Mutating a minibinder against a DUF192 domain-containing protein

The target is a DUF192 domain-containing protein.

Target sequence: MRRSWQDGERVLRTPNGPVPLRVAASYRARTRGLLGSDGITGALLLTPASSIHTVRMRFAIDVAYLDRRLRVLAVRTMPPGRVGRPRLRARHVLEAEAGAMAGWGVVRGAVLAVD

Starting binder sequence: NKEKLEKILEKIKKAKKEYEKVKKSGGSYSEFVKELKEIIKLIEKVKNKSEELDNVKAFLQMLVVVYADGKAPEKSDFDLSVIYSRLEEIKKQQ

The predicted pose of the binder on its target:
Amino acid sequence: MRRSWQDGERVLRTPNGPVPLRVAASYRARTRGLLGSDGITGALLLTPASSIHTVRMRFAIDVAYLDRRLRVLAVRTMPPGRVGRPRLRARHVLEAEAGAMAGWGVVRGAVLAVD
Amino acid sequence: NKEKLEKILEKIKKAKKEYEKVKKSGGSYSEFVKELKEIIKLIEKVKNKSEELDNVKAFLQMLVVVYADGKAPEKSDFDLSVIYSRLEEIKKQQ
Repeated sequence: MRRSWQDGERVLRTPNGPVPLRVAASYRARTRGLLGSDGITGALLLTPASSIHTVRMRFAIDVAYLDRRLRVLAVRTMPPGRVGRPRLRARHVLEAEAGAMAGWGVVRGAVLAVD
Repeated sequence: NKEKLEKILEKIKKAKKEYEKVKKSGGSYSEFVKELKEIIKLIEKVKNKSEELDNVKAFLQMLVVVYADGKAPEKSDFDLSVIYSRLEEIKKQQ
């Protein structure tokens, strides 16, 4: 049973350990994303989301598309200034520093959790 | 819901035509954004929305943000015809 996601700080459980997580669930938070940032520590979860954009970002990111049960559908590295294609089975999009997701074991098929 | 989905499909076609027109002419995407907002409102009226339809809404909301200033991003990797086809499949399941 899933009630609702709220903006805030959580912990992401990955195959290779816990990662600090920020949740962007409100329209305003999802719209802001990483805008204005020079980098990211830990991960940002956009929910609901079925795609991602890096327009006006200043750095590349790793992007994981997650289904409703937090299973990883795909992982991509995206340069700035892009709009990704939608993945209509994705319910969440996870963002991290470029290269970080492999180190966390966040790969297609992995199942994540949020505390 | 079938009738509402038919209306949404019509609006997706209209938005696609506007998108392609602006992309070709180099003008403002502001009308495209307005049309996306109308589609989002129509989706919100669908009862018992499938997860896929709700995800279409989320994608359109993202496009509204991306094109809000009427300008195109450096590069985009989407095709509204793909969205149209997925919505047709959803409609057939009604």

Nothing here is measured in a lab: every structure and every outcome is a computed prediction.

Round 1. Problem: The starting binder is the first parent sequence. Its F59, in helix 3, rests against target S51 and P86. True or false: with F59Y, predicted binding falls below the parent's. Solution: False; it is predicted to bind about as well, and F59 stays. Tyrosine keeps both contacts, reaches target R85 and hydrogen bonds to the backbone of target G84. Binder E74 and K75 meanwhile lose contact with target G81, which may cancel the gain.

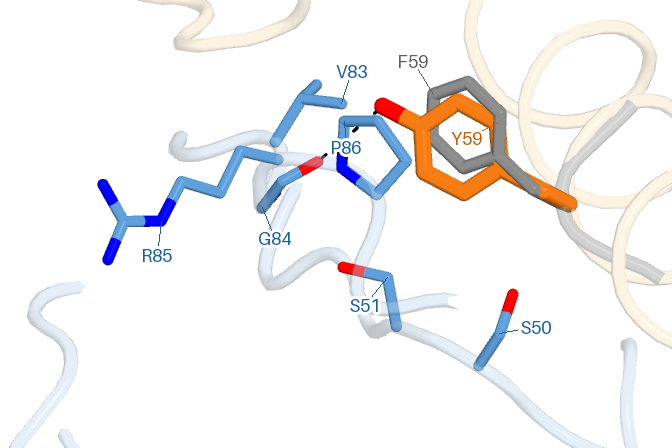
F59Y, with the old side chain in gray, the new one in orange, and target residues including S51, G84 and P86 in blue. In every panel, a dashed line is a polar contact in that particular model; only those that persist from model to model count as bonds in the text.

Round 2. Problem: In helix 3, binder A58 touches target P48, and binder V66 touches target H53 and V83. Is binding impaired by A58S with V66A? Solution: Not at all; predicted binding is enhanced, and both mutations enter the parent sequence. Serine only grazes target P48, A49 and S50, while alanine keeps target H53. Binder M62 now reaches target V83, and binder P73 reaches target V55. A smaller residue 66 may let its neighbors settle closer, but neither mutation can be credited alone.

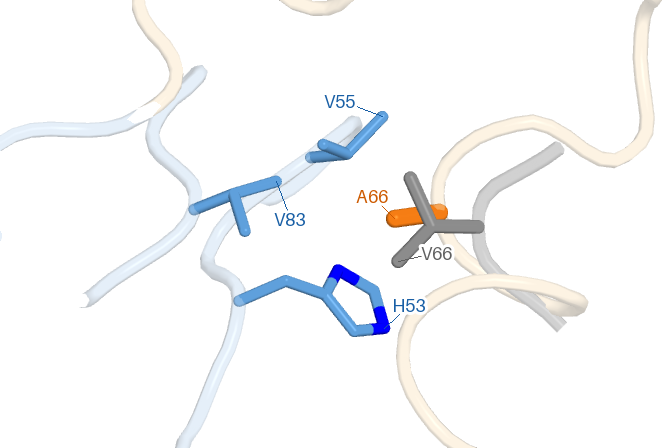
V66A beside target H53, V55 and V83.

Round 3. Problem: Binder N55, in helix 3, hydrogen bonds with target S50, L88, A90 and R91, and the binder's loop residue F78 leans on target V83. Can N55F with F78I be regarded as beneficial? Solution: No, the pair is predicted to be detrimental and is dropped. The new phenylalanine meets target P48, A49 and R91 without those hydrogen bonds, and isoleucine hardly reaches target V83. Binder D54 also loses its salt bridge to target R91. Too much bulk at 55 or too little at 78 could be responsible.

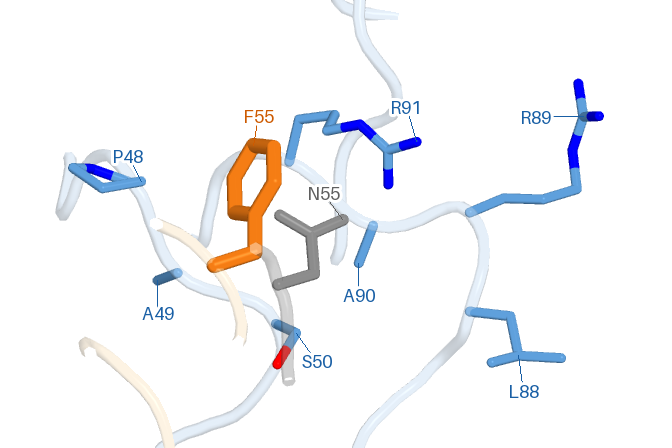
N55F among target P48, A49, S50 and R91.

Round 4. Problem: Binder V65, in helix 3, touches target T31, and its backbone hydrogen bonds to target R56. How would V65D change the interaction? Solution: It is predicted to strengthen it, so D65 joins the parent sequence. Aspartate keeps both contacts and adds a hydrogen bond to target H53 and a salt bridge to target R56. A short acidic side chain plausibly suits this polar, basic patch better than a branched hydrophobic one.

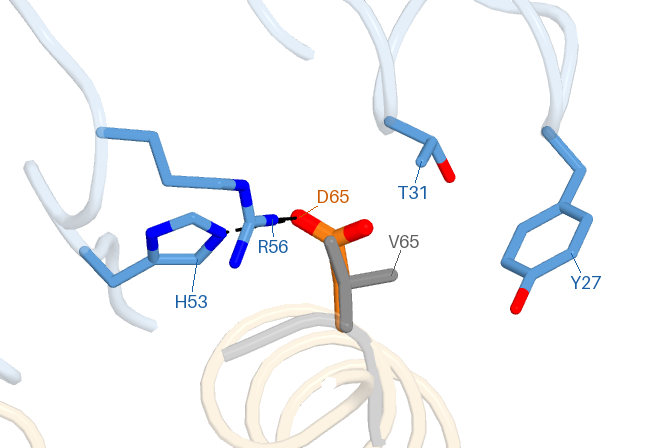
V65D with target T31, H53 and R56.

Round 5. Problem: In the binder's loop, K75 pairs its backbone with target G81 and V83, and lies against the similarly charged target R82. Is K75W likely to harm binding? Solution: No, it is predicted to be neutral, and K75 remains. Tryptophan keeps these contacts, while binder D77 gains a salt bridge to target R85 and binder P73 leaves target V55. Removing the like charge brings no net benefit, suggesting that this position works mainly through its backbone.

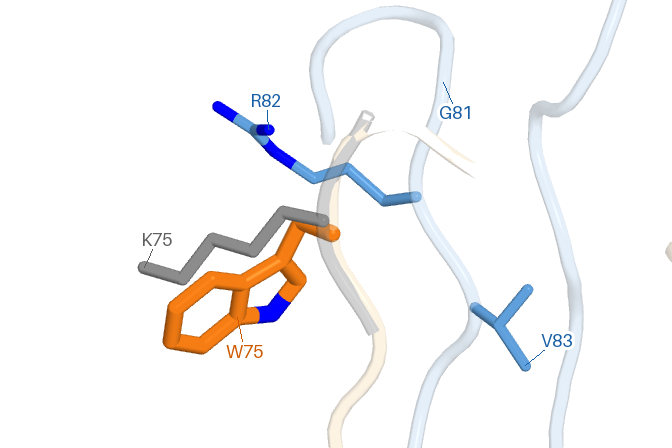
K75W alongside target G81, R82 and V83.

Round 6. Problem: P73, in the same binder loop, sits against target V55 and V83. True or false: with P73M, the binder no longer binds as well as the parent sequence. Solution: True, it is predicted to bind far less well, and proline stays. Methionine touches both valines, but binder E74 and K75 lose their backbone hydrogen bonds to target G81. Proline's rigid ring probably holds the loop in shape for that pairing.

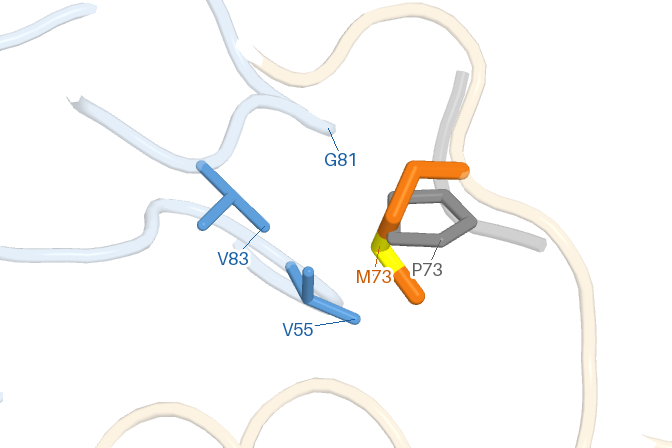
P73M near target V55, G81 and V83.

Round 7. Problem: Binder F59 contacts target S51 and P86, and binder A66 contacts target H53. Is binding impaired by F59I with A66F? Solution: Yes, predicted binding is severely impaired, and neither is kept. The binder cannot be placed reliably, so its new contacts are unknown. Losing a flat ring at 59 or crowding the helix face at 66 might each be the cause.

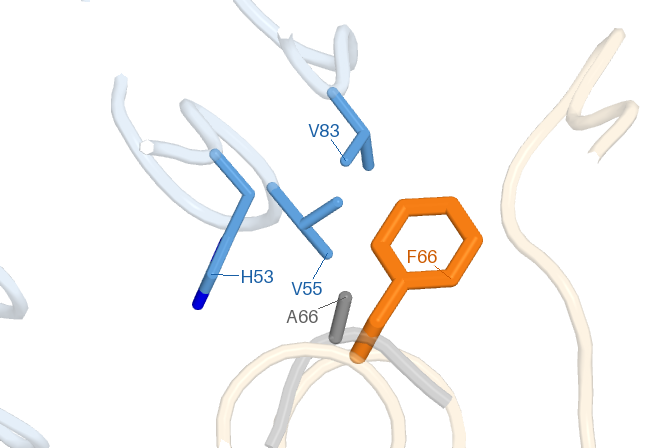
A66F with target H53, V55 and V83.

Round 8. Problem: Binder D65 touches target T31, hydrogen bonds to target H53 and forms a salt bridge with target R56. Can D65N be regarded as beneficial for engaging the target? Solution: No, it is predicted to be highly detrimental, and D65 stays. Asparagine gives up the histidine bond and the salt bridge, bonding instead to target Y27 and T31. The cost may come from fitting a neutral amide to different partners, and need not reflect lost charge alone.

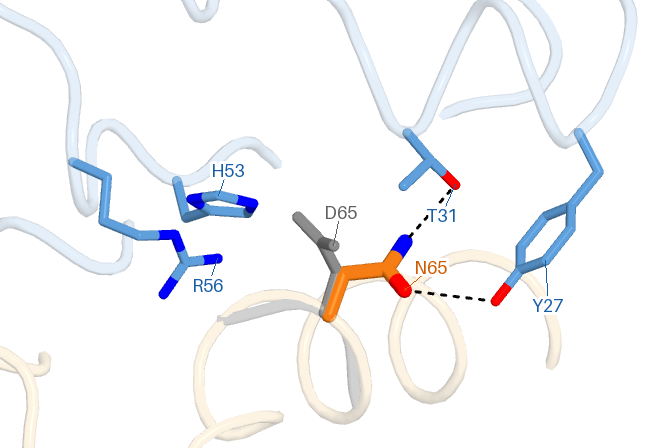
D65N amid target Y27, T31, H53 and R56.

Round 9. Problem: The binder's loop residue F78 rests on target V83. How would F78Y change the interaction? Solution: It would weaken it, according to the prediction, so F78 is retained. Tyrosine still touches the same valine, and the contacts do not explain the decline.

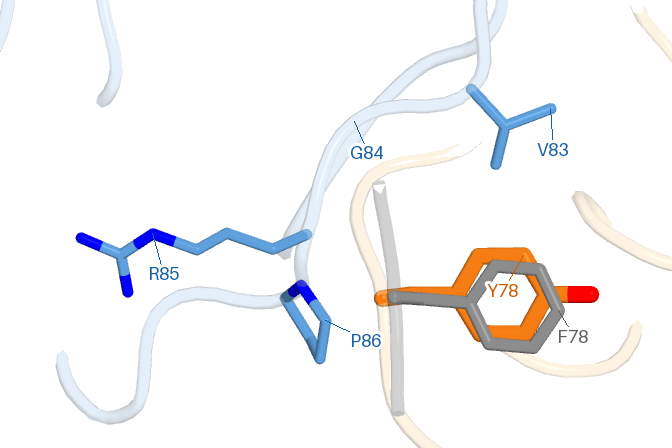
F78Y next to target V83, G84, R85 and P86.

Round 10. Problem: Binder E51, in helix 3, forms salt bridges with target R68 and R91. In the loop, binder D77 pairs its backbone with target V83 and R85. Is E51N with D77F likely to be harmful? Solution: Yes, it is predicted to be very harmful, and both are discarded. Asparagine scarcely reaches either of its arginine neighbors, and phenylalanine keeps only the backbone bond to target V83. Removing acidic groups beside an arginine-rich surface is a likely cause, though each mutation's share is unknown.

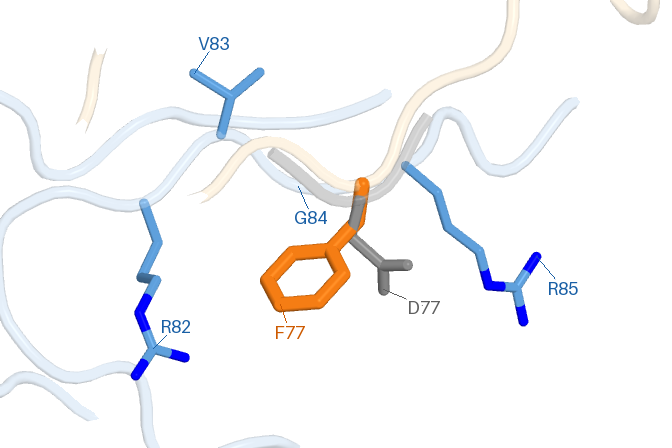
D77F beside target R82, V83, G84 and R85.

Round 11. Problem: In helix 3, binder F59 covers target S51 and P86, while binder M62 lies across target S51, I52, H53 and V83. True or false: with F59R and M62E, binding falls short of the parent's. Solution: True, predicted binding is far weaker, and the parent sequence stands. No dependable bound arrangement emerges. Burying charges where hydrophobic side chains fit is probably costly, but the two effects cannot be separated.

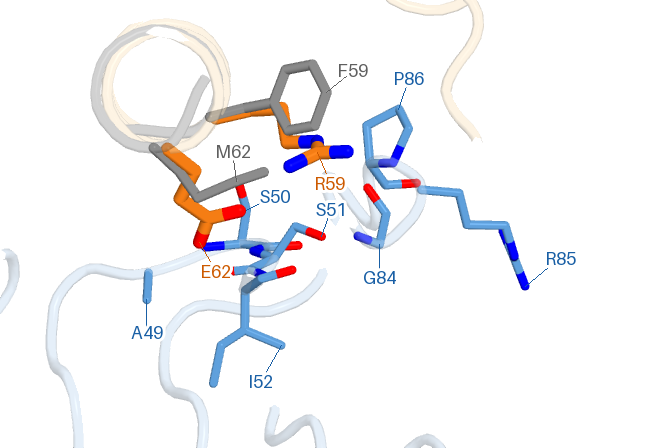
F59R and M62E laid onto the parent's pose, with target S51, I52 and P86.

Round 12. Problem: In the current parent sequence, binder N55 holds only a hydrogen bond to the backbone of target A90. Is binding impaired by N55V? Solution: Not at all; predicted binding is greatly enhanced, and the mutation is carried forward. Valine nestles against target S50, and binder S58 gains a hydrogen bond to target R30. A compact hydrophobic residue may seat this part of helix 3 better than polar asparagine or the bulky phenylalanine of round 3.

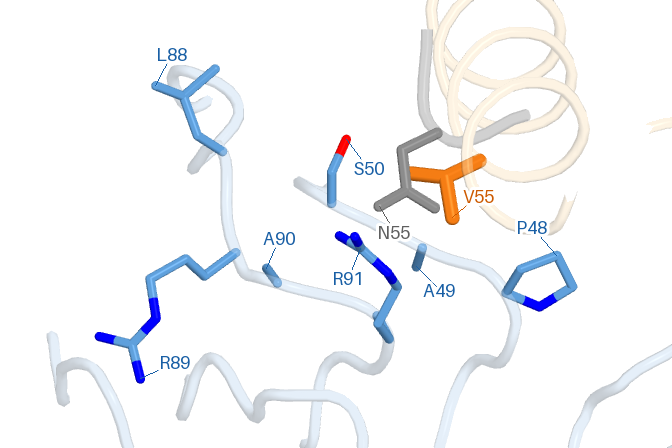
N55V among target S50, L88, A90 and R91.

Round 13. Problem: Binder S58 hydrogen bonds to target R30 and the backbone of target P48. Can S58M be regarded as beneficial? Solution: No, it is predicted to be strongly detrimental, and serine stays. Methionine lies against target R30 but makes neither bond, and binder Q61 also loses its hydrogen bond to that arginine. The site appears to suit a small side chain, with a hydroxyl able to satisfy nearby polar groups.

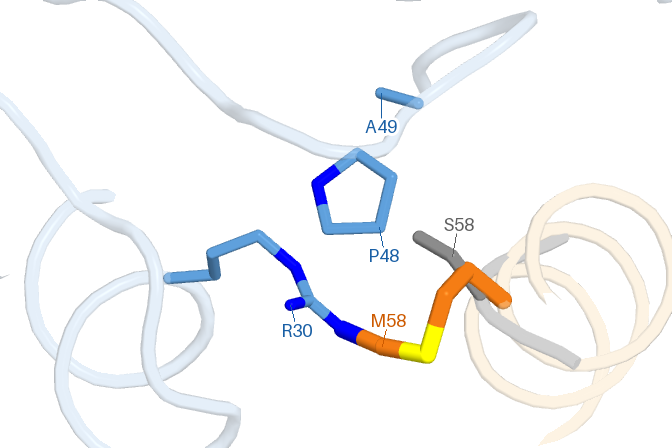
S58M with target R30, P48 and A49.

Round 14. Problem: Binder E35, in helix 2, has no lasting contact with the target. How would E35L change the interaction? Solution: It likely wouldn't; predicted binding is about the same, and E35 remains. Leucine makes no consistent contact either, presumably because the position lies outside the interface.

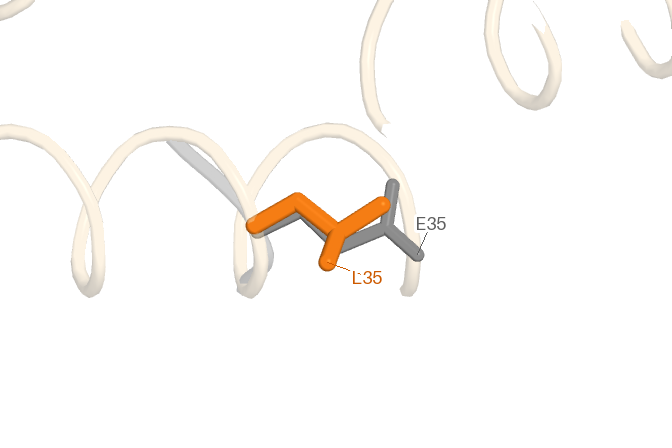
E35L, with no target residue close enough to draw.

Round 15. Problem: S76, in the binder's loop, touches target V83. Is S76M likely to harm binding? Solution: Yes, it is predicted to be harmful and is set aside. Methionine touches the same valine, so the contacts leave the loss unexplained. A long side chain may simply fit this loop less comfortably.

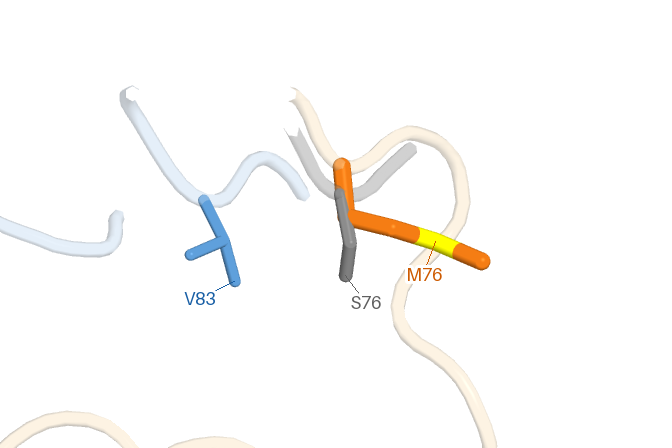
S76M beside target V83.

Round 16. Problem: The side chain of binder D65 engages target T31, H53 and R56, and its backbone also bonds to that arginine. True or false: with D65G, the binder no longer binds as well as the parent sequence. Solution: False; it is predicted to bind about as well, though D65 is kept. Glycine retains only the backbone bond, and binder S58 loses its bond to target R30. The contacts do not explain this tolerance. The salt bridge seems dispensable in this parent, so valine and asparagine may fare worse than aspartate partly through poor fit.

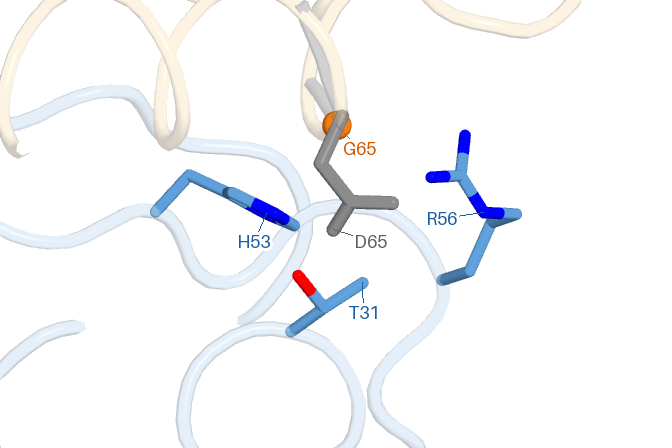
D65G near target T31, H53 and R56.

The best design comes from round 12. It carries N55V, A58S, V65D and V66A, and is predicted to bind far better than the starting binder.

Final binder sequence: NKEKLEKILEKIKKAKKEYEKVKKSGGSYSEFVKELKEIIKLIEKVKNKSEELDVVKSFLQMLVDAYADGKAPEKSDFDLSVIYSRLEEIKKQQ

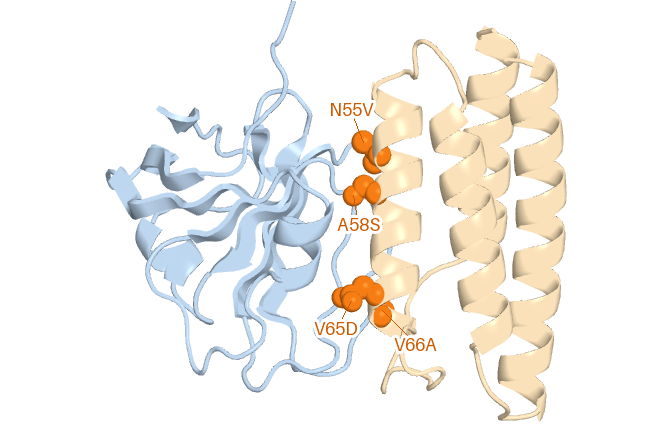
The final complex, with the target in pale blue, the binder in pale orange and the side chains that differ from the start as orange spheres.

What does this target want from a binder? The predictions favor an interface carried by helix 3 and the following loop. On the binder's helix, they favor hydrophobic F59 and M62 at the center, compact valine at 55, and small residues at 58 and 66, where serine and alanine improve the design as a pair. At 65 they favor aspartate over valine or asparagine, while tolerating glycine.

In the binder's loop, they favor proline at 73, serine at 76, phenylalanine at 78, and a backbone able to pair with target G81, V83 and R85. They argue against methionine at binder positions 58, 73 or 76. From paired mutations only, they also discourage charges at 59 and 62, large rings at 55 or 66, and removing the acidic binder residues E51 and D77 from beside the target's arginines.